# An antibody Fv against a Sciscionella DUF190 domain-containing protein

The binder covered a glutamate-rich helix on the DUF190 domain-containing protein from Sciscionella, together with a neighbouring strand and the N-terminus. Charged side chains lay beside a small hydrophobic patch where helix met strand.

Target sequence: MERVRLTIYVSDRETWHGAPLYAEIVHRARRAGLAGATVQHGIEGFGTHRRVHTEHVFRLNDELPMVITIVDEAEPVSEFVRDLEELPLEGMMTLEHVELLEH

Starting Fv: VH: EVQLVESGGGLVQPGGSLRLSCAASGFKVNKLDYHWVRQAPGKGLEWVASISSNGGSTSYADSVKGRFTISADTSKNTAYLQMNSLRAEDTAVYYCARSINLLPPDSSRGMPFSYWGQGTLVTVSS VL: DIQMTQSPSSLSASVGDRVTITCRASQSVDSYLAWYQQKPGKAPKLLIYSASRLASGVPSRFSGSRSGTDFTLTISSLQPEDFATYYCQQRYSGYTFGQGTKVEIK

Structure prediction before any mutation:
């Protein structure tokens, strides 16, 4: 089956029912039975509001970019995207078609 | 929050024409296809036509080729089914459905129909 | 063209019964097989995709399996709300629904 890489960008300060939004997304990926999800902590970036987010600046109330990467088959990823519709995702989601290398 | 609303059904004579609309709202992703699926009274589901959300790719069941045309207006978040040369066997409830399509553009595969409207009845009768 | 043959056409069962519905493809469809539930007067609802994966919000008593071109939908313990017609659909090449299986509760 066709494989895709889904990349989801969120702020570390966004929440869903009192928990970090990135953690909720990973939890839903696990419940959906996806092959895995990787979270990367960004050290600097900006989004649609053009405010630079960096951990090298005073951190009180700073927002840092979080990047969630999922690689799986297109069908389970499409159902996962449907499951995420209720979440307040303001950042980008990107999709890439990928080929797994055997090793 | 996400909705699909079909409209334009009604009574039409054989040989006549009818245009169905499927108004979509609340969808956040831009990789969504539209599908028309019909169900004759007391019968099963029959796929009719599909279109990619950007209008670039269309497909039709053999039973409707040359008579039905599917189209989409992305600015209105609406798909249409133009039905010409209608026959009694076209009598059915017509459902609009959508799928999130993450496949490469040239794929012959399809995605599951995850969203459905409530249908609009088309009756073709003298 | 790919034909999808469901069996049985209808069945009656009691609450709590294990129910099995089968769908056979005329050629390989890989795992591009979905199951839909349709209750009277309502639109279909996706239950199973990729032959065996549960759609979000679908109760765990539903399951799907594949053996070659044979696909099975199982309801492990039938509930009153499971009265419906069930359709398989291949999406390997075009879209073909099976003719449906009506499940009636005794």
């Amino acid at each position: 089956m066709e494989r895709v890489r889904l990349t989801i960008y969120v702020s570390d300060r966004e929440t869903w029912h009192g928990a970090p939004l990135y953690a909720e997304i990973v939890h839903r990926a696990r419940r959906a039975g996806l092959a895995g999800a990787t979270v990367q902590h960004g050290i600097e970036g900006f989004g649609t509001h053009r405010r630079v987010h960096t951990e090298h600046v005073f951190r009180l109330n700073d927002e840092l970019p979080m990047v969630i990467t999922i690689v799986d088959e297109a069908e389970p990823v499409s159902e996962f995207v449907r499951d995420l519709e209720e979440l307040p995702l303001e950042g980008m989601m990107t999709l890439e078609h990928v080929e797994l290398l055997e090793h | 929050e996400v909705q699909l609303v079909e409209s334009g059904g009604g009574l039409v004579q054989p040989g006549g024409s009818l245009r169905l609309s499927c108004a979509a709202s609340g969808f956040k992703v831009n990789k969504l296809d539209y599908h028309w699926v019909r169900q004759a009274p007391g019968k099963g589901l029959e796929w009719v036509a599909s279109i990619s959300s950007n209008g670039g790719s269309t497909s039709y069941a053999d039973s409707v080729k040359g008579r039905f045309t599917i189209s989409a207006d992305t600015s209105k978040n609406t798909a249409y089914l133009q039905m010409n040369s209608l026959r009694a066997e076209d009598t059915a409830v017509y459902y609009c459905a959508r799928s999130i399509n993450l496949l490469p553009p040239d794929s012959s595969r399809g995605m599951p129909f995850s969203y459905w409207g409530q249908g609009t009845l088309v009756t073709v009768s003298s | 063209d790919i034909q999808m043959t469901q069996s049985p056409s209808s069945l009656s069962a009691s609450v709590g019964d294990r129910v099995t519905i089968t769908c056979r493809a005329s050629q390989s469809v890989d795992s591009y097989l979905a199951w839909y539930q349709q209750k009277p007067g309502k639109a279909p609802k996706l239950l199973i995709y990729s032959a065996s994966r549960l759609a979000s919000g679908v109760p765990s008593r539903f399951s799907g399996s594949r053996s070659g071109t044979d696909f099975t939908l199982t309801i492990s313990s039938l509930q009153p709300e499971d009265f419906a017609t069930y359709y398989c659909q291949q999406r390997y090449s075009g879209y073909t629904f099976g003719q449906g299986t009506k499940v009636e509760i005794k």

All structures were predicted, and each reported effect came from a computed assessment of the interface, not from measurement. Numbering is sequential along each chain. Binder residues are marked heavy or light, and unmarked residues belong to the target. The parent sequence means the best design so far.

## 1. Heavy Lys31Phe/light Arg91Tyr

Heavy Lys31 in CDR-H1 rested on target Leu95, and light Arg91 in CDR-L3 formed a salt bridge with target Glu75. The swaps were expected to weaken the complex.

Heavy Phe31 found no steady partner, while light Tyr91 hydrogen-bonded to Glu75. Losing either the charge pair or the Leu95 contact could explain the drop.

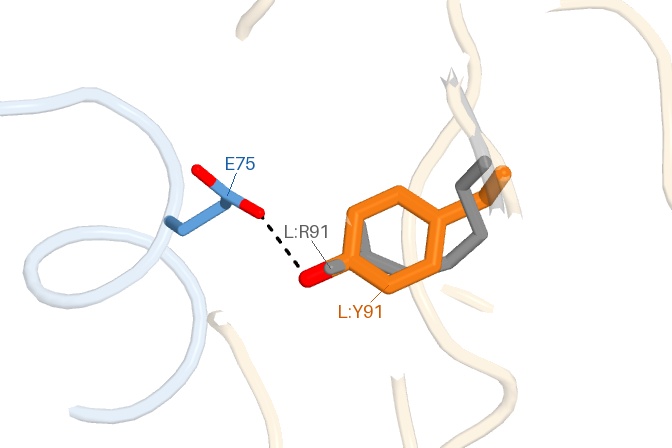
Light Arg91Tyr beside target Glu75, with the old side chain gray, the new one orange and target residues blue. Here and below, any dashes link polar atoms that lie close in one sampled model; only those that persist from model to model count as bonds in the text.

## 2. Heavy Pro112Ile/light Tyr49Phe/light Ser50Gly

Heavy Pro112 in CDR-H3 touched Glu75, which light Ser50 in CDR-L2 hydrogen-bonded. Light Tyr49, a framework residue, lay across Glu75, Pro76 and Glu79. With these swaps, the complex was predicted to be more stable, and this became the parent sequence.

Heavy Ile112 and light Phe49 kept the same partners, and light Gly50 kept only the backbone hydrogen bond. The contacts did not explain the gain.

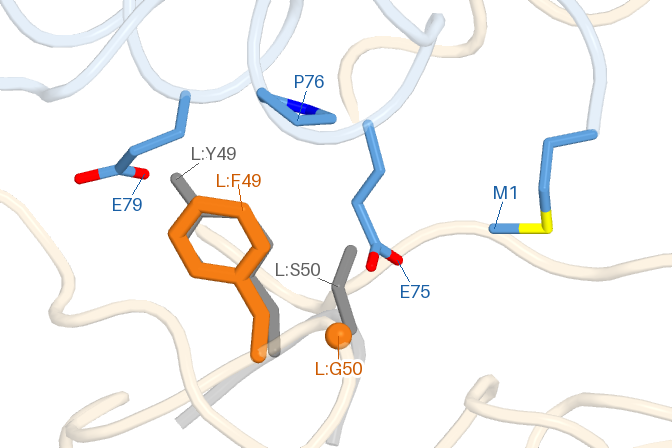
Light Tyr49Phe/Ser50Gly with target Met1, Glu75, Pro76 and Glu79.

## 3. Heavy Ile100Thr/heavy Tyr115Arg/light Arg53Lys

In CDR-H3, heavy Ile100 covered Ser78, Val81 and Arg82, while heavy Tyr115 touched Arg82 and hydrogen-bonded to Glu85. Light Arg53 in CDR-L2 met Pro76 and the Gly33 backbone. For this variant, expected binding was weaker than the parent sequence's.

Heavy Thr100 hydrogen-bonded to Ser78 but packed against Val81 alone. Heavy Arg115 paired with Glu85 close to the positive Arg82, and light Lys53 lost Gly33. Reduced packing and charge repulsion may have outweighed the new bonds.

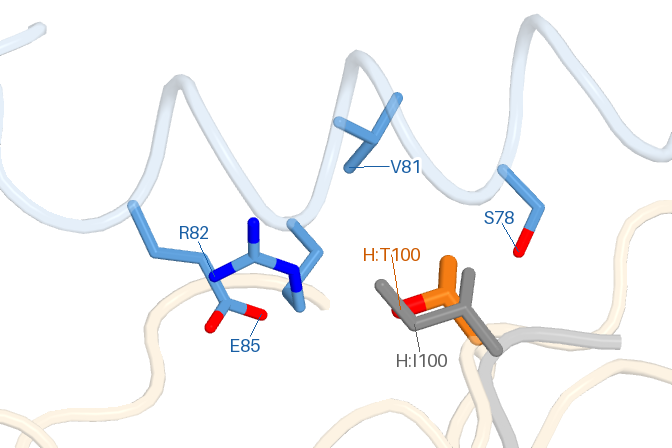
Heavy Ile100Thr with target Ser78, Val81, Arg82 and Glu85.

## 4. Heavy Ile100Leu/light Ser56Asn

Heavy Ile100 sat against the helix, and light Ser56 in CDR-L2 hydrogen-bonded to Glu79 and Asp83. The swaps were expected to leave stability about unchanged, so the parent sequence stayed.

Heavy Leu100 kept Ser78 and Val81 but lost Arg82, and light Asn56 only grazed the helix. The serine's hydrogen bonds therefore seemed dispensable.

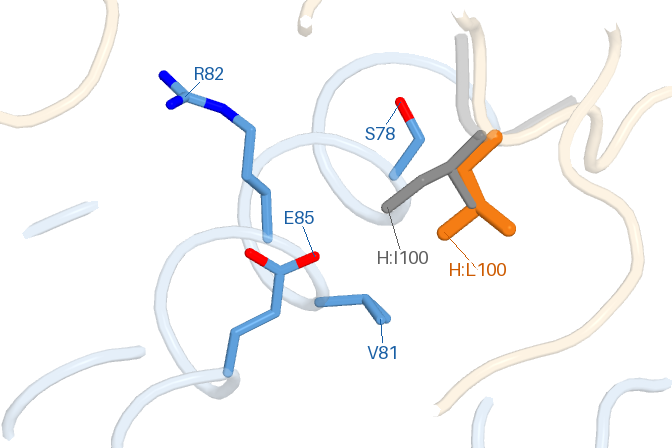
Heavy Ile100Leu with target Ser78, Val81, Arg82 and Glu85.

## 5. Heavy Val29Met/heavy Ser114Arg/light Tyr32Glu

Heavy Val29 in CDR-H1 brushed Val81 and Met93, heavy Ser114 in CDR-H3 touched Arg82, and light Tyr32 in CDR-L1 rested on Met1. Once the binder acquired these swaps, the modelled complex was less stable.

Heavy Met29 packed against Val81. Heavy Arg114 paired with Glu79 but lay near Arg82, and light Glu32 approached Glu75. Both new charges thus met like charges, a plausible cost.

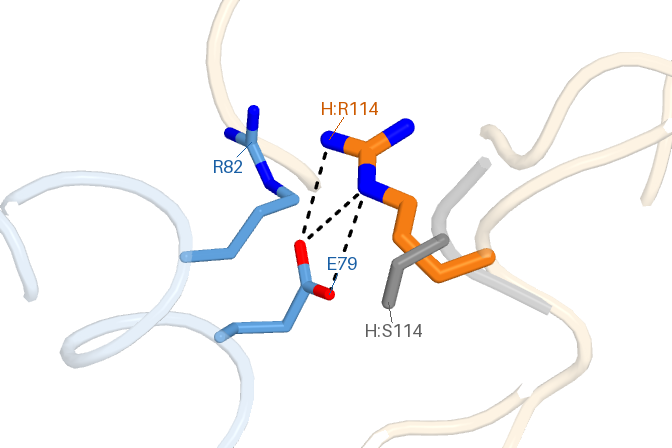
Heavy Ser114Arg with target Glu79 and Arg82.

## 6. Light Ala55Arg/Ser56Tyr

In CDR-L2, light Ala55 scarcely reached Glu79, while light Ser56 bonded to Glu79 and Asp83. Binding was predicted to be stronger than the parent sequence's, and both swaps were carried forward.

Light Arg55 formed a salt bridge with Glu79 and lay against Arg82 despite their shared charge. Light Tyr56 leaned on target Arg31, and heavy Ile112 and heavy Ser114 also engaged Glu79. Fuller coverage of that glutamate probably helped.

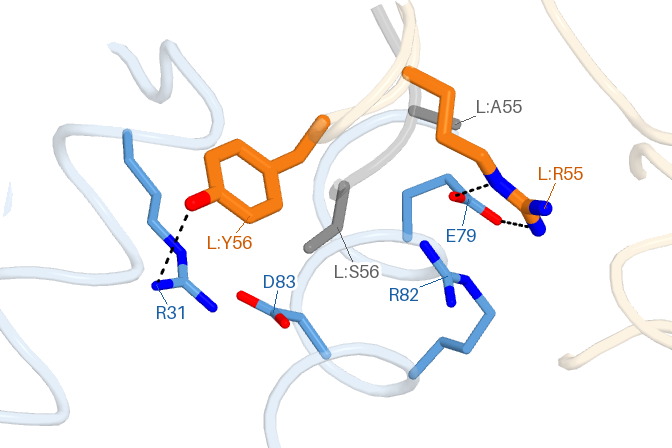
Light Ala55Arg/Ser56Tyr with target Arg31, Glu79, Arg82 and Asp83.

## 7. Heavy Lys28Arg/light Tyr32Pro/light Arg55Lys

Heavy Lys28 in CDR-H1 hydrogen-bonded to the backbones of Glu85 and Leu87, light Tyr32 touched Met1, and light Arg55 paired with Glu79. These swaps were expected to weaken the complex.

The first two positions kept their contacts. Light Lys55 lost the salt bridge yet stayed near Arg82, suggesting that positive charge alone was insufficient there.

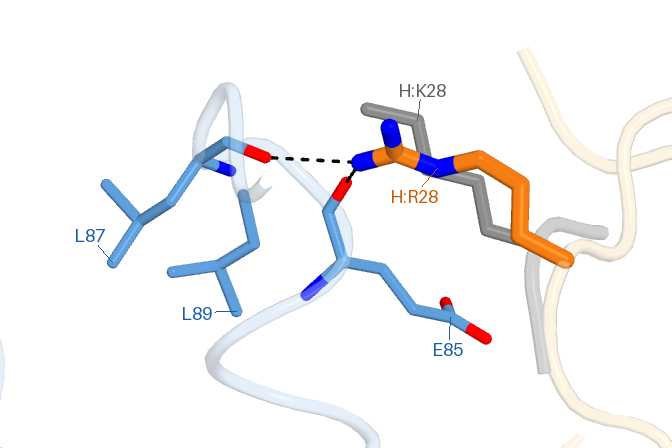
Heavy Lys28Arg with target Glu85, Leu87 and Leu89.

## 8. Heavy Leu103Arg/heavy Gly110Tyr/light Gly50Asp

In CDR-H3, heavy Leu103 rested on Glu2 and heavy Gly110 skimmed Glu75, which also shared a backbone hydrogen bond with light Gly50. With these swaps, the complex was predicted to be far less stable.

Heavy Arg103 gained salt bridges to Glu2 and Glu75, but heavy Tyr110 made no lasting contact. Light Asp50 sat near Glu73 and Glu75, where repulsion likely contributed.

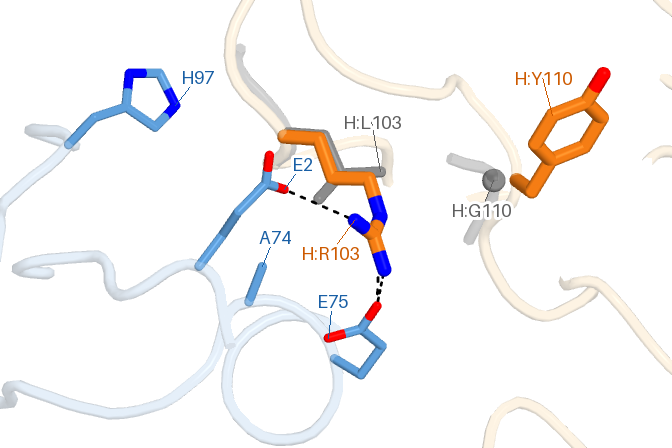
Heavy Leu103Arg/Gly110Tyr with target Glu2, Ala74, Glu75 and His97.

## 9. Light Arg55Asn/Tyr56Gln

Light Arg55 engaged Glu79 and Arg82, and light Tyr56 lay on target Arg31. For this variant, expected binding was far weaker than the parent sequence's.

Both amides made only glancing contact. They apparently could not replace the salt bridge and aromatic packing, which were lost together.

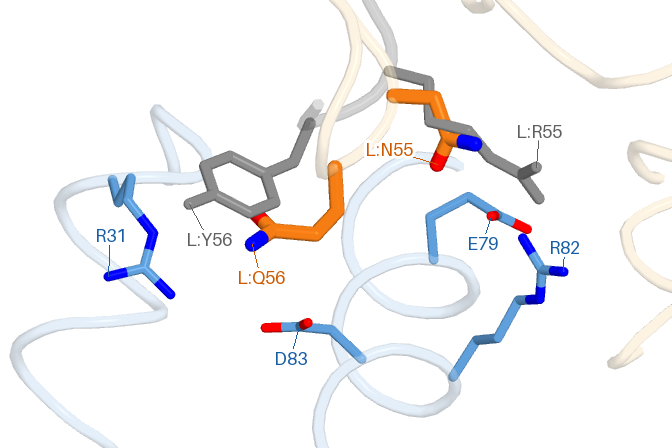
Light Arg55Asn/Tyr56Gln with target Arg31, Glu79, Arg82 and Asp83.

## 10. Heavy Pro104Leu/light Arg53Phe/light Arg91Gln

Heavy Pro104 in CDR-H3 touched Glu2 and His97, light Arg53 met Gly33 and Pro76, and light Arg91 paired with Glu75. The swaps were expected to weaken the complex greatly.

The binder could not be placed reliably, so its new contacts were unknown. Removing two arginines facing an acidic surface was one possible cause.

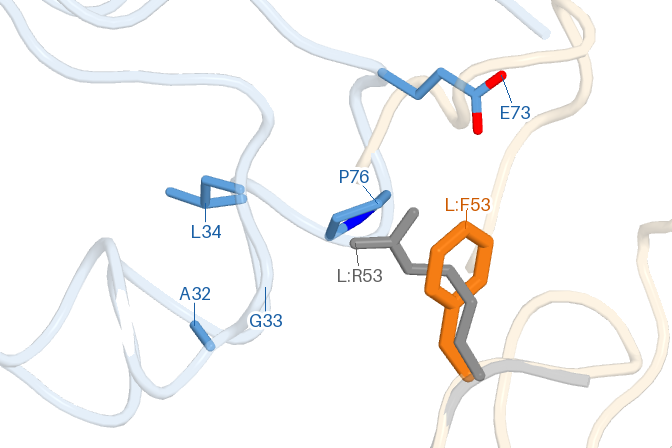
Light Arg53Phe, overlaid on the parent sequence's pose, with target Ala32, Gly33, Leu34, Glu73 and Pro76.

## 11. Light Phe49Tyr/Arg55Ala

Light Phe49 covered Glu75, Pro76 and Glu79, and light Arg55 paired with Glu79. With both starting residues restored, the modelled complex was less stable.

Light Tyr49 kept the same partners, whereas light Ala55 lost the salt bridge and light Tyr56 shifted from target Arg31 to Asp83. This pointed to the missing arginine without isolating it.

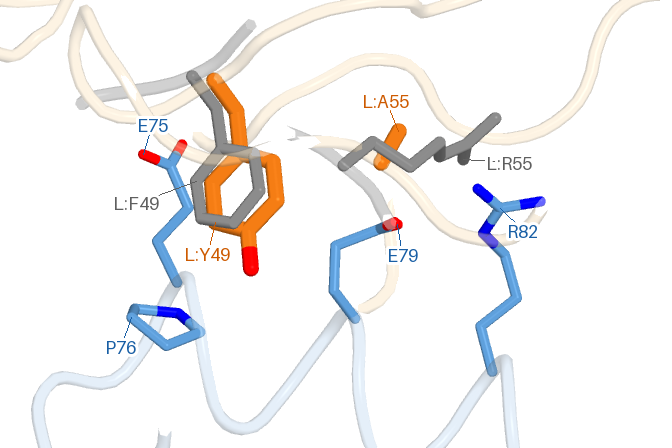
Light Phe49Tyr/Arg55Ala with target Glu75, Pro76, Glu79 and Arg82.

## 12. Heavy Val29Thr/heavy Pro104Met/light Tyr32Met

Heavy Val29 grazed Val81, Glu85 and Met93, heavy Pro104 touched Glu2 and His97, and light Tyr32 rested on Met1. Predicted binding was on par with that of the parent sequence, which was retained.

Contacts largely persisted, and heavy Met104 added a backbone hydrogen bond to Glu2. These positions appeared to tolerate some variety.

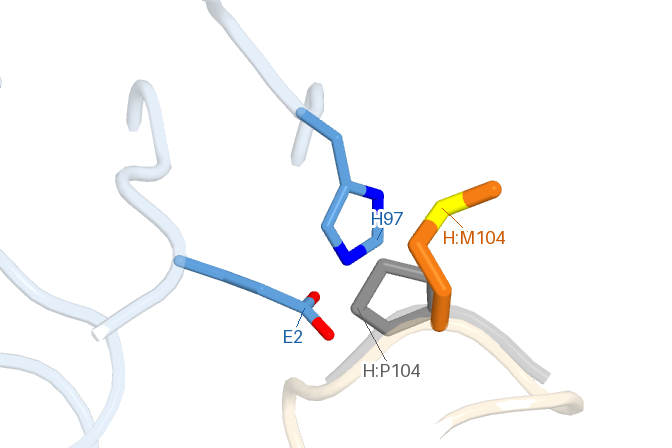
Heavy Pro104Met with target Glu2 and His97.

## 13. Heavy Lys31Phe/heavy Leu103Ile/light Arg55Ala

Heavy Lys31 lay on Leu95, heavy Leu103 on Glu2, and light Arg55 against Glu79 and Arg82. The swaps were expected to weaken the complex sharply.

Heavy Phe31 again lacked a steady partner, heavy Ile103 lost Glu2, and light Ala55 hardly reached Glu79. The losses probably accumulated.

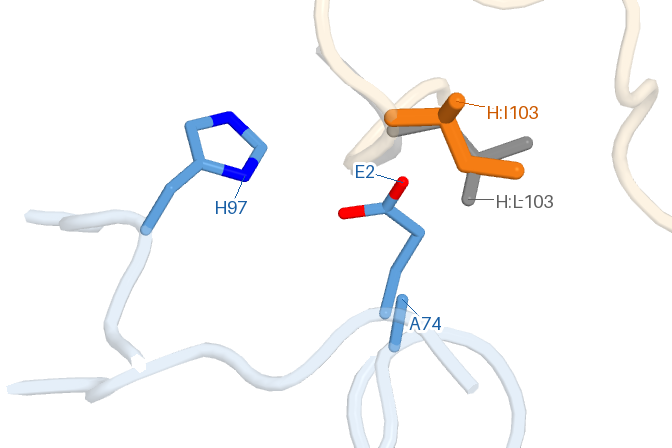
Heavy Leu103Ile with target Glu2, Ala74 and His97.

## 14. Heavy Ile100Leu/Leu102Ala

Heavy Ile100 covered Ser78, Val81 and Arg82, while heavy Leu102 nestled among Val77, Ser78 and Leu95. With both swaps, the complex was predicted to be less stable.

Heavy Ala102 kept only a backbone hydrogen bond to His97. Since heavy Leu100 had seemed tolerable in design 4, the uncovered hydrophobic patch was the likelier cause.

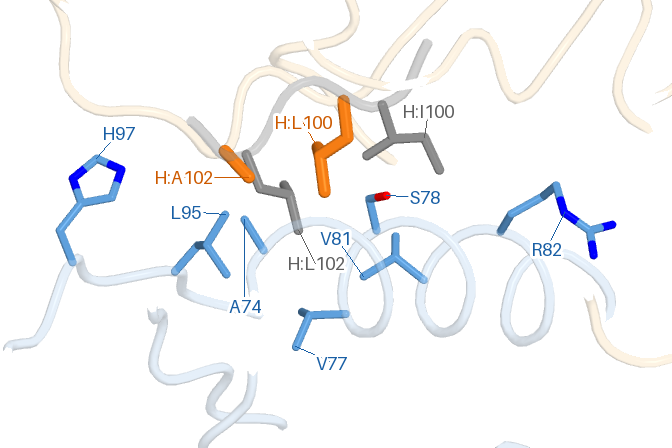
Heavy Ile100Leu/Leu102Ala with target Val77, Ser78, Val81, Arg82, Leu95 and His97.

## 15. Heavy Tyr115Trp/light Gly50Tyr

Heavy Tyr115 touched Arg82 and hydrogen-bonded to Glu85, and light Gly50 had its backbone bond with Glu75. For this variant, expected binding was weaker than the parent sequence's.

Heavy Trp115 kept the packing but lost the hydrogen bond, and heavy Ser114 lost its bond to Glu79. These losses may have outweighed light Tyr50's added contacts with Glu73 and Glu75.

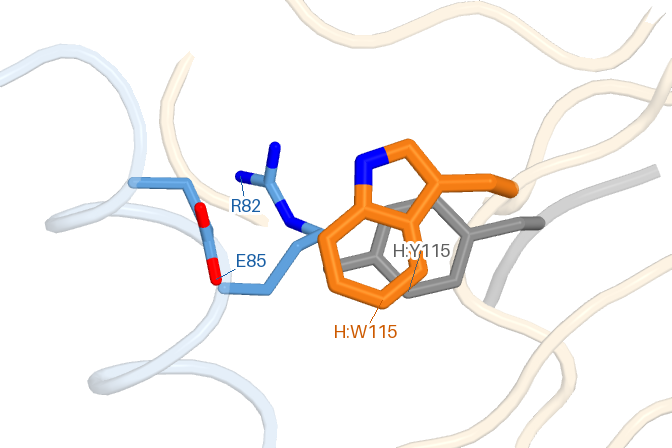
Heavy Tyr115Trp with target Arg82 and Glu85.

## What the predictions favored

Design 6 was the best overall, with a confidently predicted interface. It carried heavy Pro112Ile and light Tyr49Phe/Ser50Gly/Ala55Arg/Ser56Tyr.

Final Fv: VH: EVQLVESGGGLVQPGGSLRLSCAASGFKVNKLDYHWVRQAPGKGLEWVASISSNGGSTSYADSVKGRFTISADTSKNTAYLQMNSLRAEDTAVYYCARSINLLPPDSSRGMIFSYWGQGTLVTVSS VL: DIQMTQSPSSLSASVGDRVTITCRASQSVDSYLAWYQQKPGKAPKLLIFGASRLRYGVPSRFSGSRSGTDFTLTISSLQPEDFATYYCQQRYSGYTFGQGTKVEIK

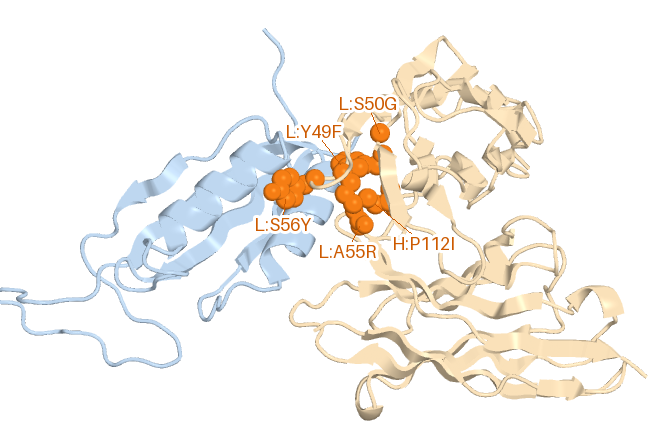
The final complex, with the target pale blue, the binder pale orange and side chains differing from the start as orange spheres.

The predictions favored arginines at light 55 and light 91, paired with target Glu79 and Glu75, and bulky aliphatic residues at heavy 100 and heavy 102 over Val81, Val77 and Leu95. Tyrosine suited light 56 against target Arg31 and heavy 115 against Glu85. Around Glu75, the preferred combination was heavy Ile112, light Phe49 and light Gly50. No swap was tested alone, so each preference remained an inference.

Designs fared worse in prediction when they placed acidic residues near Glu75, put arginine at heavy 114 or heavy 115 beside Arg82, introduced phenylalanine at heavy 31, shortened heavy Leu102, or gave up either of the two salt bridges.